Mutations in an antibody Fv directed at a bacterial GCN5 family acetyltransferase

Target acetyltransferase: MWDEVLEYRVWCSPHRGAPDEADGNDYYFVFETYDAALTYARQAVGAEEPLALVLQREYIDEPEPGQFLHVRDERITEWPVEFLARPRRTDRTIPDFLAPDAPANRLDILRGVAR

Starting Fv: VH: QVQLQQSDAELVKPGASVKISCKASGYTSDKHNMHWVKQKPEQGLEWIGYIYPEDGYTKYNEKFKGKATLTADKSSSTAYMQLNSLTSEDSAVYFCKMKQDGYWGQGTTLTVSS VL: DIVMTQSQKFMSTSLGNRVSVTCKASQNVYRNVAWFQQKPGQSPKTLIYSASTRASGVPDRFTGSGSGTDFTLTINNVQSEDLAEYFCQQAFSLPFTFGGGTKLEIK

Predicted starting complex, target first:
């Protein structure tokens, strides 16, 4: 689950032919839309597939296998764009996951591979 | 301060091969691509390809695949370009170049003459 | 292949003047354009990369501008040592390609 896409990023690798703008280090460009990021990435030498910078205002952590923790703090992470197929978070997403009667496939529901 | 020193001018016969060297000094060149560029008199510049010396990764201009082979020896900070099956069309000045903001070698003149 | 066109093969100017060398890409290359100076009998020297960033040691009278398809190298207060040929290059997509060059003459 996720709350918001803040931006799209296209990472560029100088050793794969991108311009060397950061003393040989990888760097990225920011795009407002996926289409703009993809257009750049498909044409630019040394560019990787776009990533989404994703905000989660709250999330479920699994510090031990099968033990879930509701984290009431923001997290910002880079996702492969296909992970945006996962459901947006609603007021019911976390309560329903943690409910005593939550379905056995609740993790698949959270990841958008089941309903 | 980076310097790129290329091997001396070559005079060769058609059908031969030549190996041009480019030695980097003044810092660690194994973290940057080494590019090769061809310049014929009164003609433009052509990009041949690059090598990443750290892992040997190469990319070539399609026009030079089979003509040019790029290698590197990171222990000596030296990149090489081998040109095969030489013809008069290969007569040119060849440059190595490192980093986009730009260190160029002094050039190596290749003359292919029967 | 992306074609880089420098429509002016020759330009002539006087000391102290301002001159602009133009370069047009056959498709969008964003800001991935470099400019090189080659004096007679010498190797090329990088002046500008990423359309407008001066390389180390390049006088600030050299400026680069443009994005997309239209790019300009501007030389302010032209000096006698600026006698050279100037090339643009796109570094956006393989194969990297150069413009045909513009020869600047002084006087």
């Amino acid at each position: 689950m996720w709350d918001e896409v803040l931006e799209y990023r296209v990472w560029c690798s100088p050793h794969r032919g991108a311009p060397d703008e950061a003393d040989g280090n990888d760097y990225y460009f920011v795009f407002e839309t996926y289409d703009a990021a993809l257009t750049y990435a498909r044409q630019a030498v040394g560019a990787e597939e776009p990533l989404a910078l994703v905000l989660q205002r709250e999330y479920i952590d699994e510090p031990e296998p099968g033990q879930f923790l509701h984290v009431r703090d923001e997290r910002i992470t880079e996702w492969p764009v296909e992970f945006l197929a996962r459901p947006r978070r609603t007021d019911r997403t976390i309560p329903d996951f943690l409910a005593p009667d939550a379905p056995a496939n609740r993790l698949d529901i959270l990841r958008g591979v089941a309903r | 301060q980076v310097q790129l020193q290329q091997s001396d001018a070559e005079l060769v016969k058609p059908g031969a091969s030549v190996k041009i060297s480019c030695k980097a000094s003044g810092y660690t060149s194994d973290k940057h691509n080494m590019h090769w560029v061809k310049q014929k008199p009164e003609q433009g510049l052509e990009w041949i390809g690059y090598i990443y010396p750290e892992d040997g990764y190469t990319k070539y201009n399609e026009k030079f695949k089979g003509k040019a082979t790029l290698t590197a020896d990171k222990s000596s900070s030296t990149a090489y370009m081998q040109l095969n099956s030489l013809t008069s069309e290969d007569s040119a000045v060849y440059f190595c170049k490192m980093k986009q903001d730009g260190y160029w070698g002094q050039g190596t003149t290749l003359t292919v003459s029967s | 292949d992306i074609v880089m066109t420098q429509s002016q093969k020759f330009m002539s100017t006087s000391l102290g003047n301002r001159v602009s060398v133009t370069c047009k890409a056959s498709q969008n290359v964003y800001r991935n354009v470099a400019w090189f100076q080659q004096k007679p009998g010498q190797s090329p020297k990088t002046l500008i990369y990423s359309a407008s960033t001066r390389a180390s040691g390049v006088p600030d009278r050299f400026t680069g501008s443009g994005s997309g398809t239209d790019f300009t190298l501007t030389i302010n207060n032209v000096q006698s040592e600026d006698l050279a040929e100037y090339f643009c290059q796109q570094a956006f997509s393989l194969p990297f390609t150069f413009g045909g060059g513009t020869k600047l003459e002084i006087k």

The site comprised a target loop from Pro14 to Asn25 and a helical patch around Tyr40 and Gln43, followed by Ala44 and Val45. Initially the heavy chain mainly faced the loop, and the light chain the helical patch. Binder residues carry the prefix H: (heavy) or L: (light), target residues carry none, and numbering is sequential along each chain. All structures and changes in binding were predicted, not measured. Each trial was built on, and compared with, the best design so far, called the template.

Trial 1. H:K99H, H:Q100T and H:D101N altered CDR-H3, where H:Lys99 had formed a salt bridge with Asp23, H:Gln100 had rested against Pro19 and H:Asp101 had made no stable contact. The predicted verdict was an improved binder, which became the template. H:His99 lay against Pro19, H:Thr100 grazed Asp20 and H:Asn101 remained unengaged. Removing a negative charge near the acidic Asp20–Asp23 stretch may have helped, but no mutation could be credited individually.

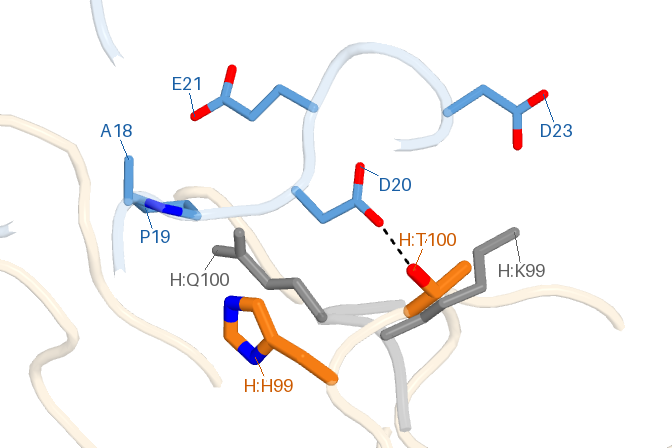
H:K99H and H:Q100T near Pro19, Asp20 and Asp23, with old side chains in gray, new ones in orange and target residues in blue. Dashes in these pictures mark polar contacts in a single prediction; only those that persist from model to model count as bonds in the text.

Trial 2. L:A91Q replaced a CDR-L3 alanine that had only brushed Pro19 and Val45. With the template as the baseline, it greatly raised predicted affinity and was carried forward. L:Gln91 packed against Pro19, while H:His99 gained hydrogen bonds to Asp20 and the Ala22 backbone and contact with Glu21. L:Ser50 lost its hydrogen bond to Glu21. The longer side chain probably filled space beside Pro19 and helped seat the loop against CDR-H3.

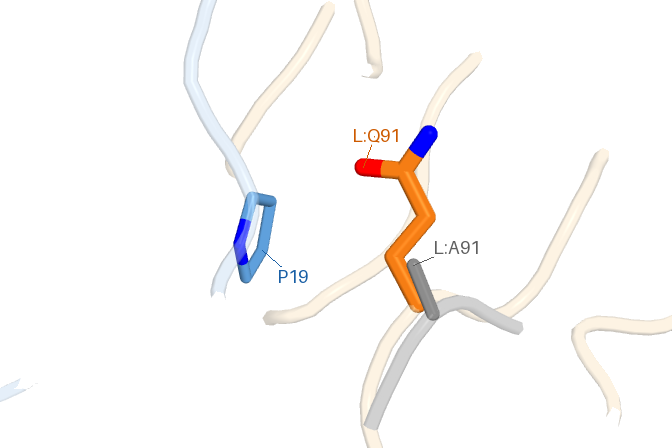
L:A91Q beside Pro19.

Trial 3. H:H99R replaced the histidine that lay along Asp20–Ala22 and hydrogen-bonded to Asp20 and the Ala22 backbone. Swapped into the template, it severely impaired predicted binding. H:Arg99 formed salt bridges with Asp20 and Asp23 but gave up Glu21 and Ala22, and H:Thr100 lost backbone hydrogen bonds to Asp20. Even against this acidic loop, a compact ring's fit apparently mattered more than charge pairing.

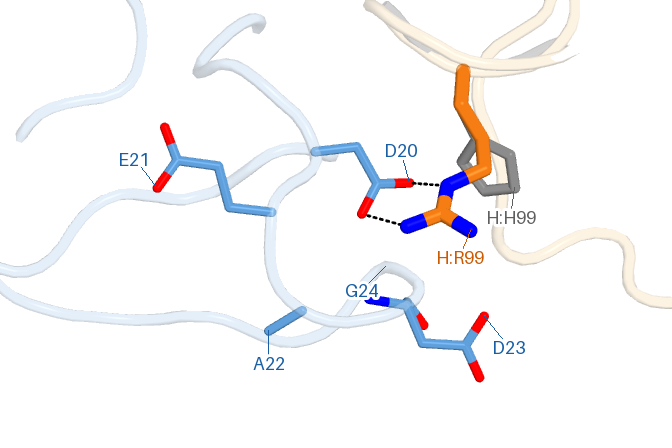
H:H99R beside the loop from Asp20 to Gly24.

Trial 4. H:Y52R, L:Y30R and L:F92P removed aromatic rings. H:Tyr52 had lain against His15 and L:Tyr30 against Tyr40, while L:Phe92 had covered Tyr40, Gln43 and Ala44 and shared a backbone hydrogen bond with Val45. The combination was notable for sharply weakening predicted binding. No reliable placement emerged, so new contacts could not be assigned. Loss of aromatic packing at both ends of the site was a plausible cause.

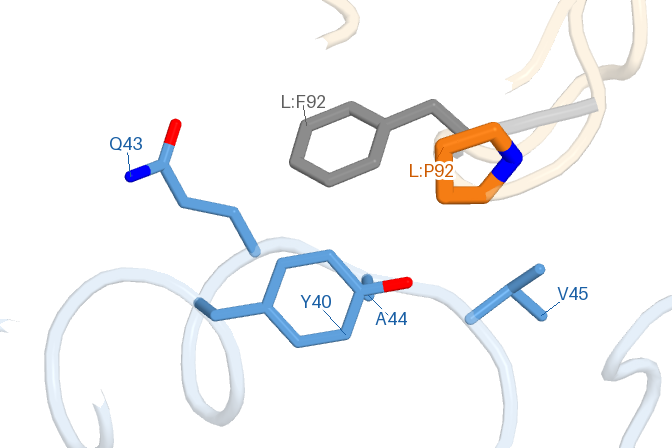
L:F92P, overlaid on the template pose, with Tyr40, Gln43, Ala44 and Val45.

Trial 5. H:Y50D, H:H99Y and H:T100V changed residues that held the target loop. H:Tyr50 had hydrogen-bonded to the His15–Gly17 backbone, H:His99 had engaged Asp20–Ala22, and H:Thr100 had touched Pro19 and hydrogen-bonded to Asp20. Put simply, the variant was predicted to stick far less tightly. Its binding geometry was uncertain. Aspartate probably lacked tyrosine's reach and valine had no hydroxyl, but the individual effects were unresolved.

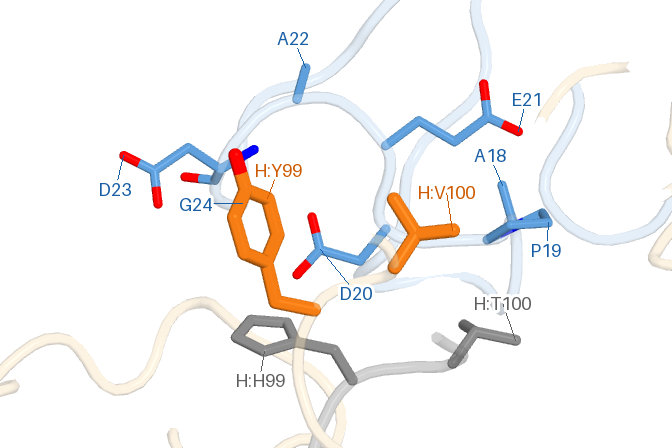
H:H99Y and H:T100V with the loop from Ala18 to Gly24.

Trial 6. H:N101P replaced an asparagine that, in this template, shared a backbone hydrogen bond with Asp20 and touched Glu21. It rendered the binder much less potent in predicted binding. H:Pro101 made no lasting contact, and H:His99 lost Glu21. Proline lacks a backbone NH and restricts the chain, either of which could have disrupted the pairing with Asp20.

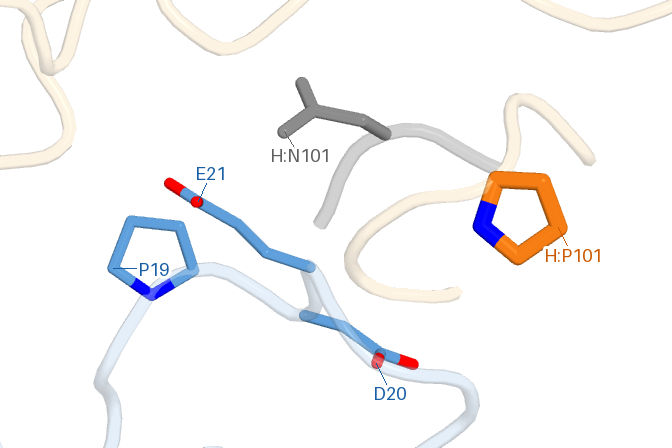
H:N101P near Pro19, Asp20 and Glu21.

Trial 7. H:Y57I, H:N101R and L:F92Y were combined. H:Tyr57 had lain against His15 and Arg16, H:Asn101 against Asp20 and Glu21, and L:Phe92 across the helical patch. The computed verdict was a greatly impaired binder. With no dependable pose, the cause remained open, and even the modest addition of a hydroxyl at L:92 could not be judged separately.

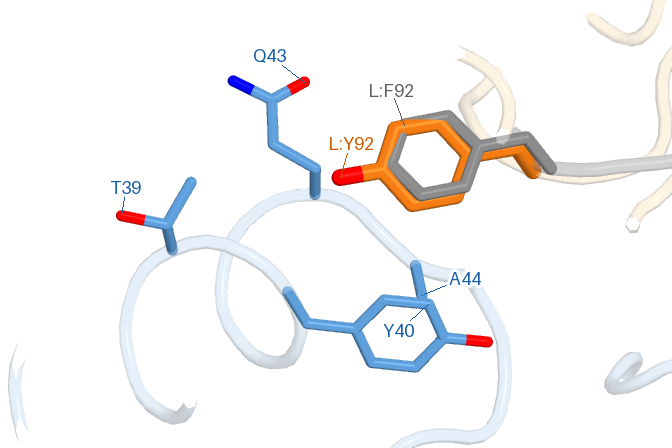
L:F92Y with Thr39, Tyr40, Gln43 and Ala44.

Trial 8. H:Y52E and H:D55E changed CDR-H2 residues that had, respectively, packed against and hydrogen-bonded to His15. L:Y49L replaced a framework tyrosine that had done both with Glu21. Relative to the template, they greatly lowered predicted affinity. The binder shifted: H:Glu52 still touched His15, H:Glu55 disengaged, and L:Leu49 only skimmed Asp20. Leucine could not supply the hydrogen bond to Glu21, which may have contributed.

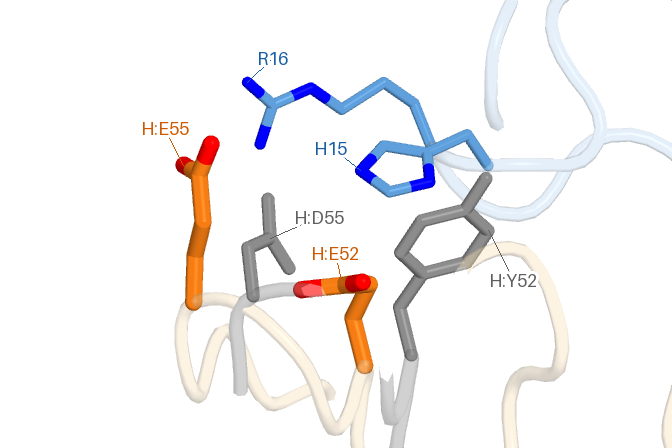
H:Y52E and H:D55E near His15 and Arg16.

Trial 9. L:F92S, made alone, removed the CDR-L3 ring spanning Tyr40, Gln43 and Ala44. Introduced into the template, it drastically impaired modelled binding. The Fv could no longer be placed with confidence. Serine could in principle have kept the backbone bond to Val45, so the lost nonpolar surface was the likelier cause.

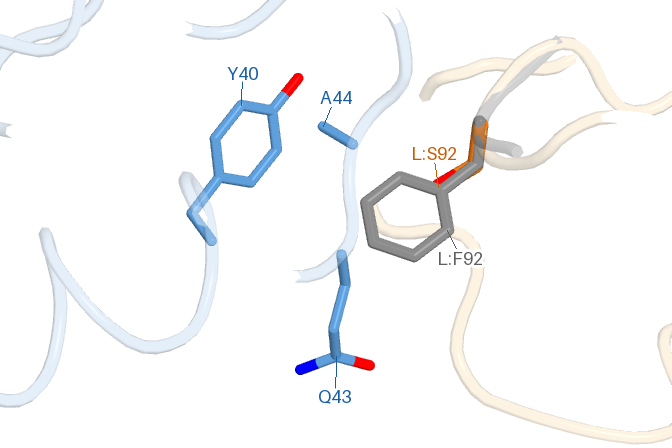
L:F92S, overlaid on the template pose, with Tyr40, Gln43 and Ala44.

Trial 10. H:D55S, H:G102R and L:F92I replaced the aspartate bonded to His15, a glycine in marginal contact with Asp20 and Glu21, and the ring on the helical patch. The set was notable for greatly reducing predicted binding. No trustworthy arrangement was obtained. Arginine may have crowded CDR-H3, or isoleucine may have been a poor substitute for a flat ring.

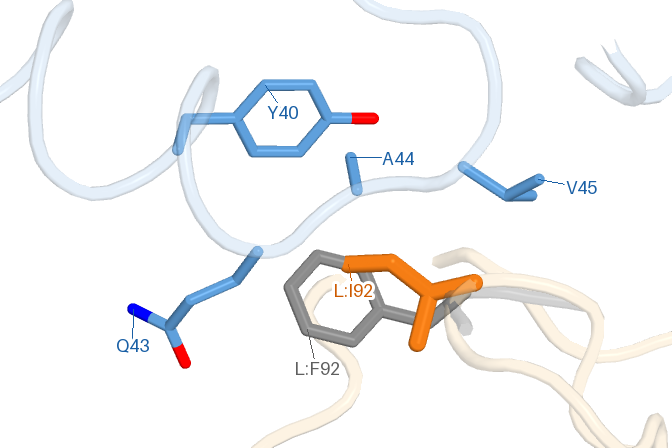
L:F92I, overlaid on the template pose, with Tyr40, Gln43, Ala44 and Val45.

Trial 11. H:G102P altered only the CDR-H3 glycine at the fringe of Asp20 and Glu21. In short, the binder was expected to hold the target much less tightly. H:Pro102 had no persistent contact, the H:His99 hydrogen bond moved from the Asp20 side chain to its backbone, and H:Lys31 lost a hydrogen bond to Asn25. Glycine probably permitted a CDR-H3 conformation that proline could not adopt.

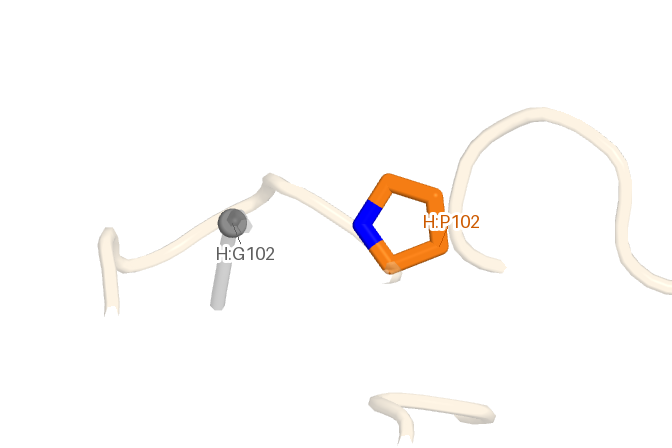
H:G102P, with the template binder overlaid on the variant pose and no target residue close enough to be drawn.

Trial 12. H:N101D restored the starting aspartate where asparagine had engaged Asp20 and Glu21, while L:Y30I and L:F92V replaced the rings against Tyr40. Together they left the binder far less potent in predicted binding. In a shifted pose, H:Asp101 was disengaged and L:Ile30 touched Tyr40 and Gln43. L:Val92 kept Gln43, Ala44 and the backbone bond to Val45 but lost Tyr40. Charge repulsion at the loop and reduced coverage of the helix were both plausible causes.

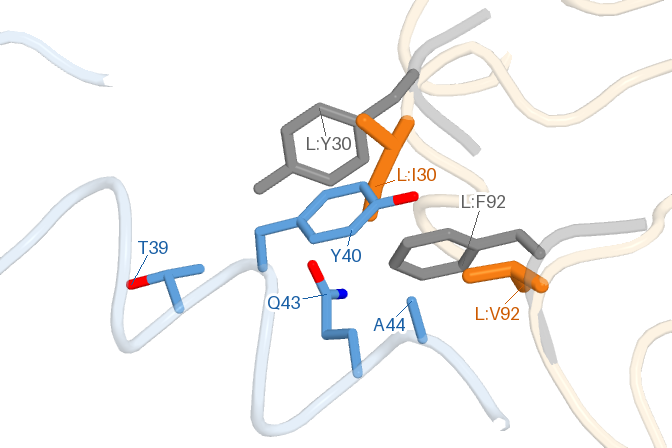
L:F92V and L:Y30I with Thr39, Tyr40, Gln43 and Ala44.

Trial 13. H:N33G, L:Y49D and L:F92S removed, respectively, a CDR-H1 side chain bonded to the Pro14 backbone, the tyrosine holding Glu21 and the ring on the helical patch. The predicted verdict was a severely impaired binder. Its position on the target was unresolved. Aspartate might have repelled Glu21, but L:F92S alone had already been damaging enough to obscure the other mutations.

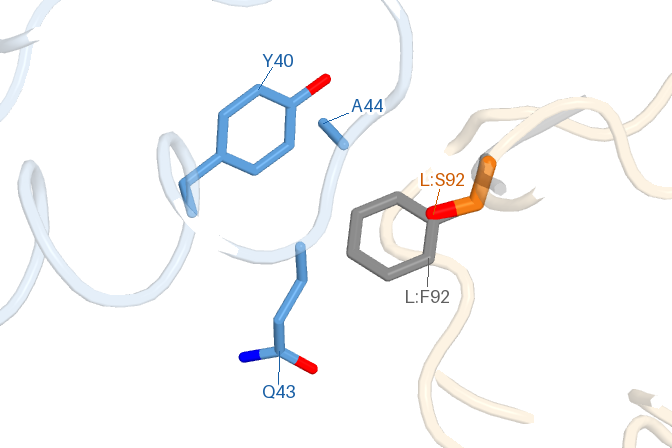
L:F92S from this combination, overlaid on the template pose, with Tyr40, Gln43 and Ala44.

Trial 14. H:Y27P, L:Y30F and L:Y49A replaced tyrosines that had, respectively, grazed Ala22, lain against Tyr40 and held Glu21. Against the template baseline, predicted affinity fell steeply. The pose moved, and L:Phe30 kept Tyr40, but neither H:Pro27 nor L:Ala49 maintained a contact. Loss of the Glu21 interaction or distortion of CDR-H1 therefore seemed likelier causes than the missing hydroxyl at L:30.

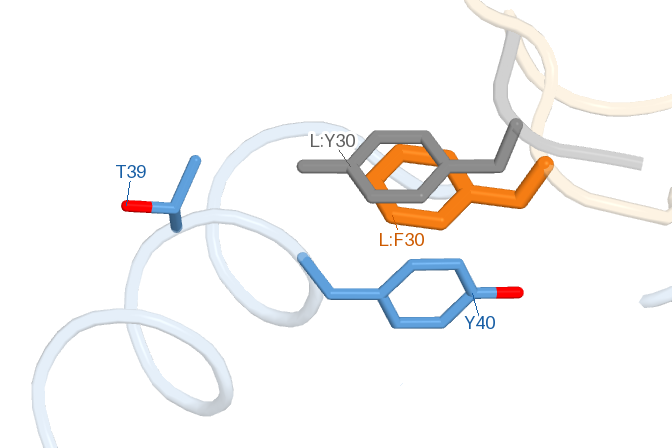
L:Y30F beside Thr39 and Tyr40.

Trial 15. L:F96S replaced a CDR-L3 phenylalanine that had packed against Val45. Swapped into the template, it strongly impaired predicted binding. L:Ser96 did not reach the target, the binder repositioned, and H:His99 lost its hydrogen bond to Asp20. A new salt bridge between H:Asp55 and Arg16 did not compensate. The ring probably both covered Val45 and helped set the binder's orientation.

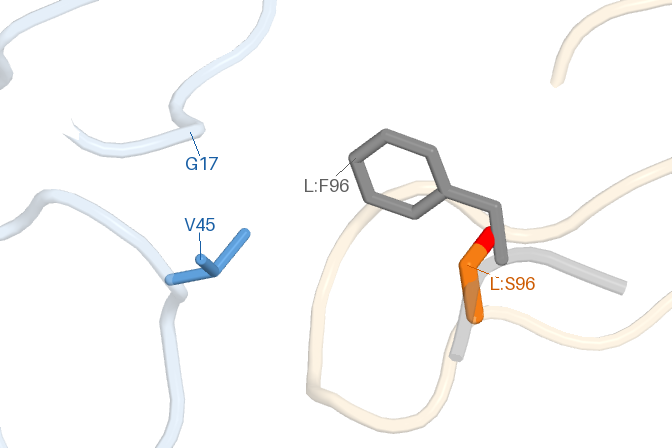
L:F96S with Gly17 and Val45.

Trial 16. H:Y52L exchanged the CDR-H2 ring against His15 for an aliphatic side chain. The mutation was notable for greatly weakening computed binding. H:Leu52 still touched His15, yet H:His99 lost Glu21 and its hydrogen bonds to Asp20 and Ala22. An aromatic face may have positioned His15 better, although the local contacts did not explain these distant losses.

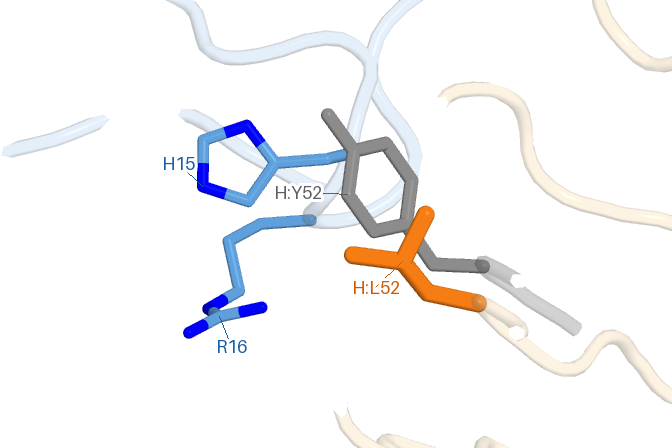
H:Y52L near His15 and Arg16.

Trial 17. L:Y49W enlarged the framework residue that had packed against Glu21 and hydrogen-bonded to it. Simply stated, the variant was predicted to bind far less tightly. No credible pose was found. Tryptophan lacked the hydroxyl and may have been too bulky, suggesting that aromatic character alone was insufficient here.

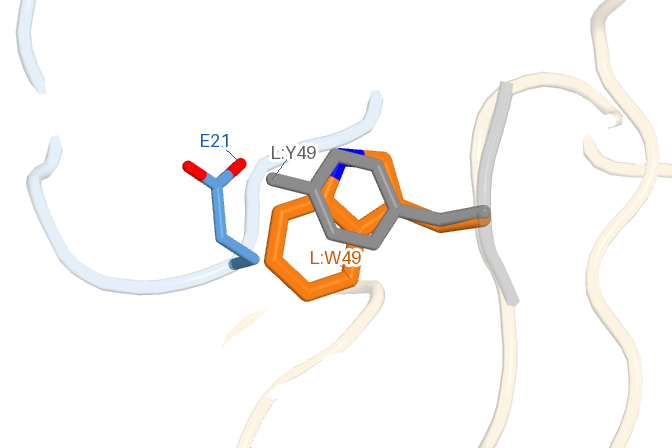
L:Y49W, overlaid on the template pose, beside Glu21.

The best design was that of trial 2, carrying H:K99H, H:Q100T, H:D101N and L:A91Q. It was predicted to bind far better than the starting Fv, with moderate confidence in the modelled interface.

Final Fv: VH: QVQLQQSDAELVKPGASVKISCKASGYTSDKHNMHWVKQKPEQGLEWIGYIYPEDGYTKYNEKFKGKATLTADKSSSTAYMQLNSLTSEDSAVYFCKMHTNGYWGQGTTLTVSS VL: DIVMTQSQKFMSTSLGNRVSVTCKASQNVYRNVAWFQQKPGQSPKTLIYSASTRASGVPDRFTGSGSGTDFTLTINNVQSEDLAEYFCQQQFSLPFTFGGGTKLEIK

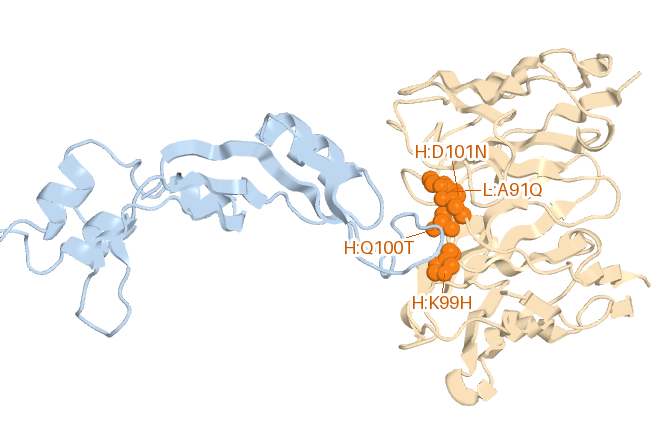
The final complex, with the target in pale blue, the binder in pale orange and side chains that differed from the start as orange spheres.

The predictions favored a close, largely uncharged fit to the Pro19–Ala22 stretch: glutamine at L:91 against Pro19, histidine at H:99 along Asp20–Ala22, and a CDR-H3 backbone able to pair with Asp20, as with H:Thr100 and H:Asn101 followed by H:Gly102. They also favored aromatic side chains around this core, namely phenylalanine at L:92 on the helical patch and at L:96 on Val45, and tyrosine at H:52 on His15 and at L:49 on Glu21. H:Asn33, H:Tyr50, H:Asp55, H:Tyr57 and L:Tyr30 supplied further contacts but were never varied alone. The predictions disfavored arginine at H:99 despite its salt bridges, proline at H:101 or H:102, serine at L:92 or L:96, leucine at H:52 and tryptophan at L:49.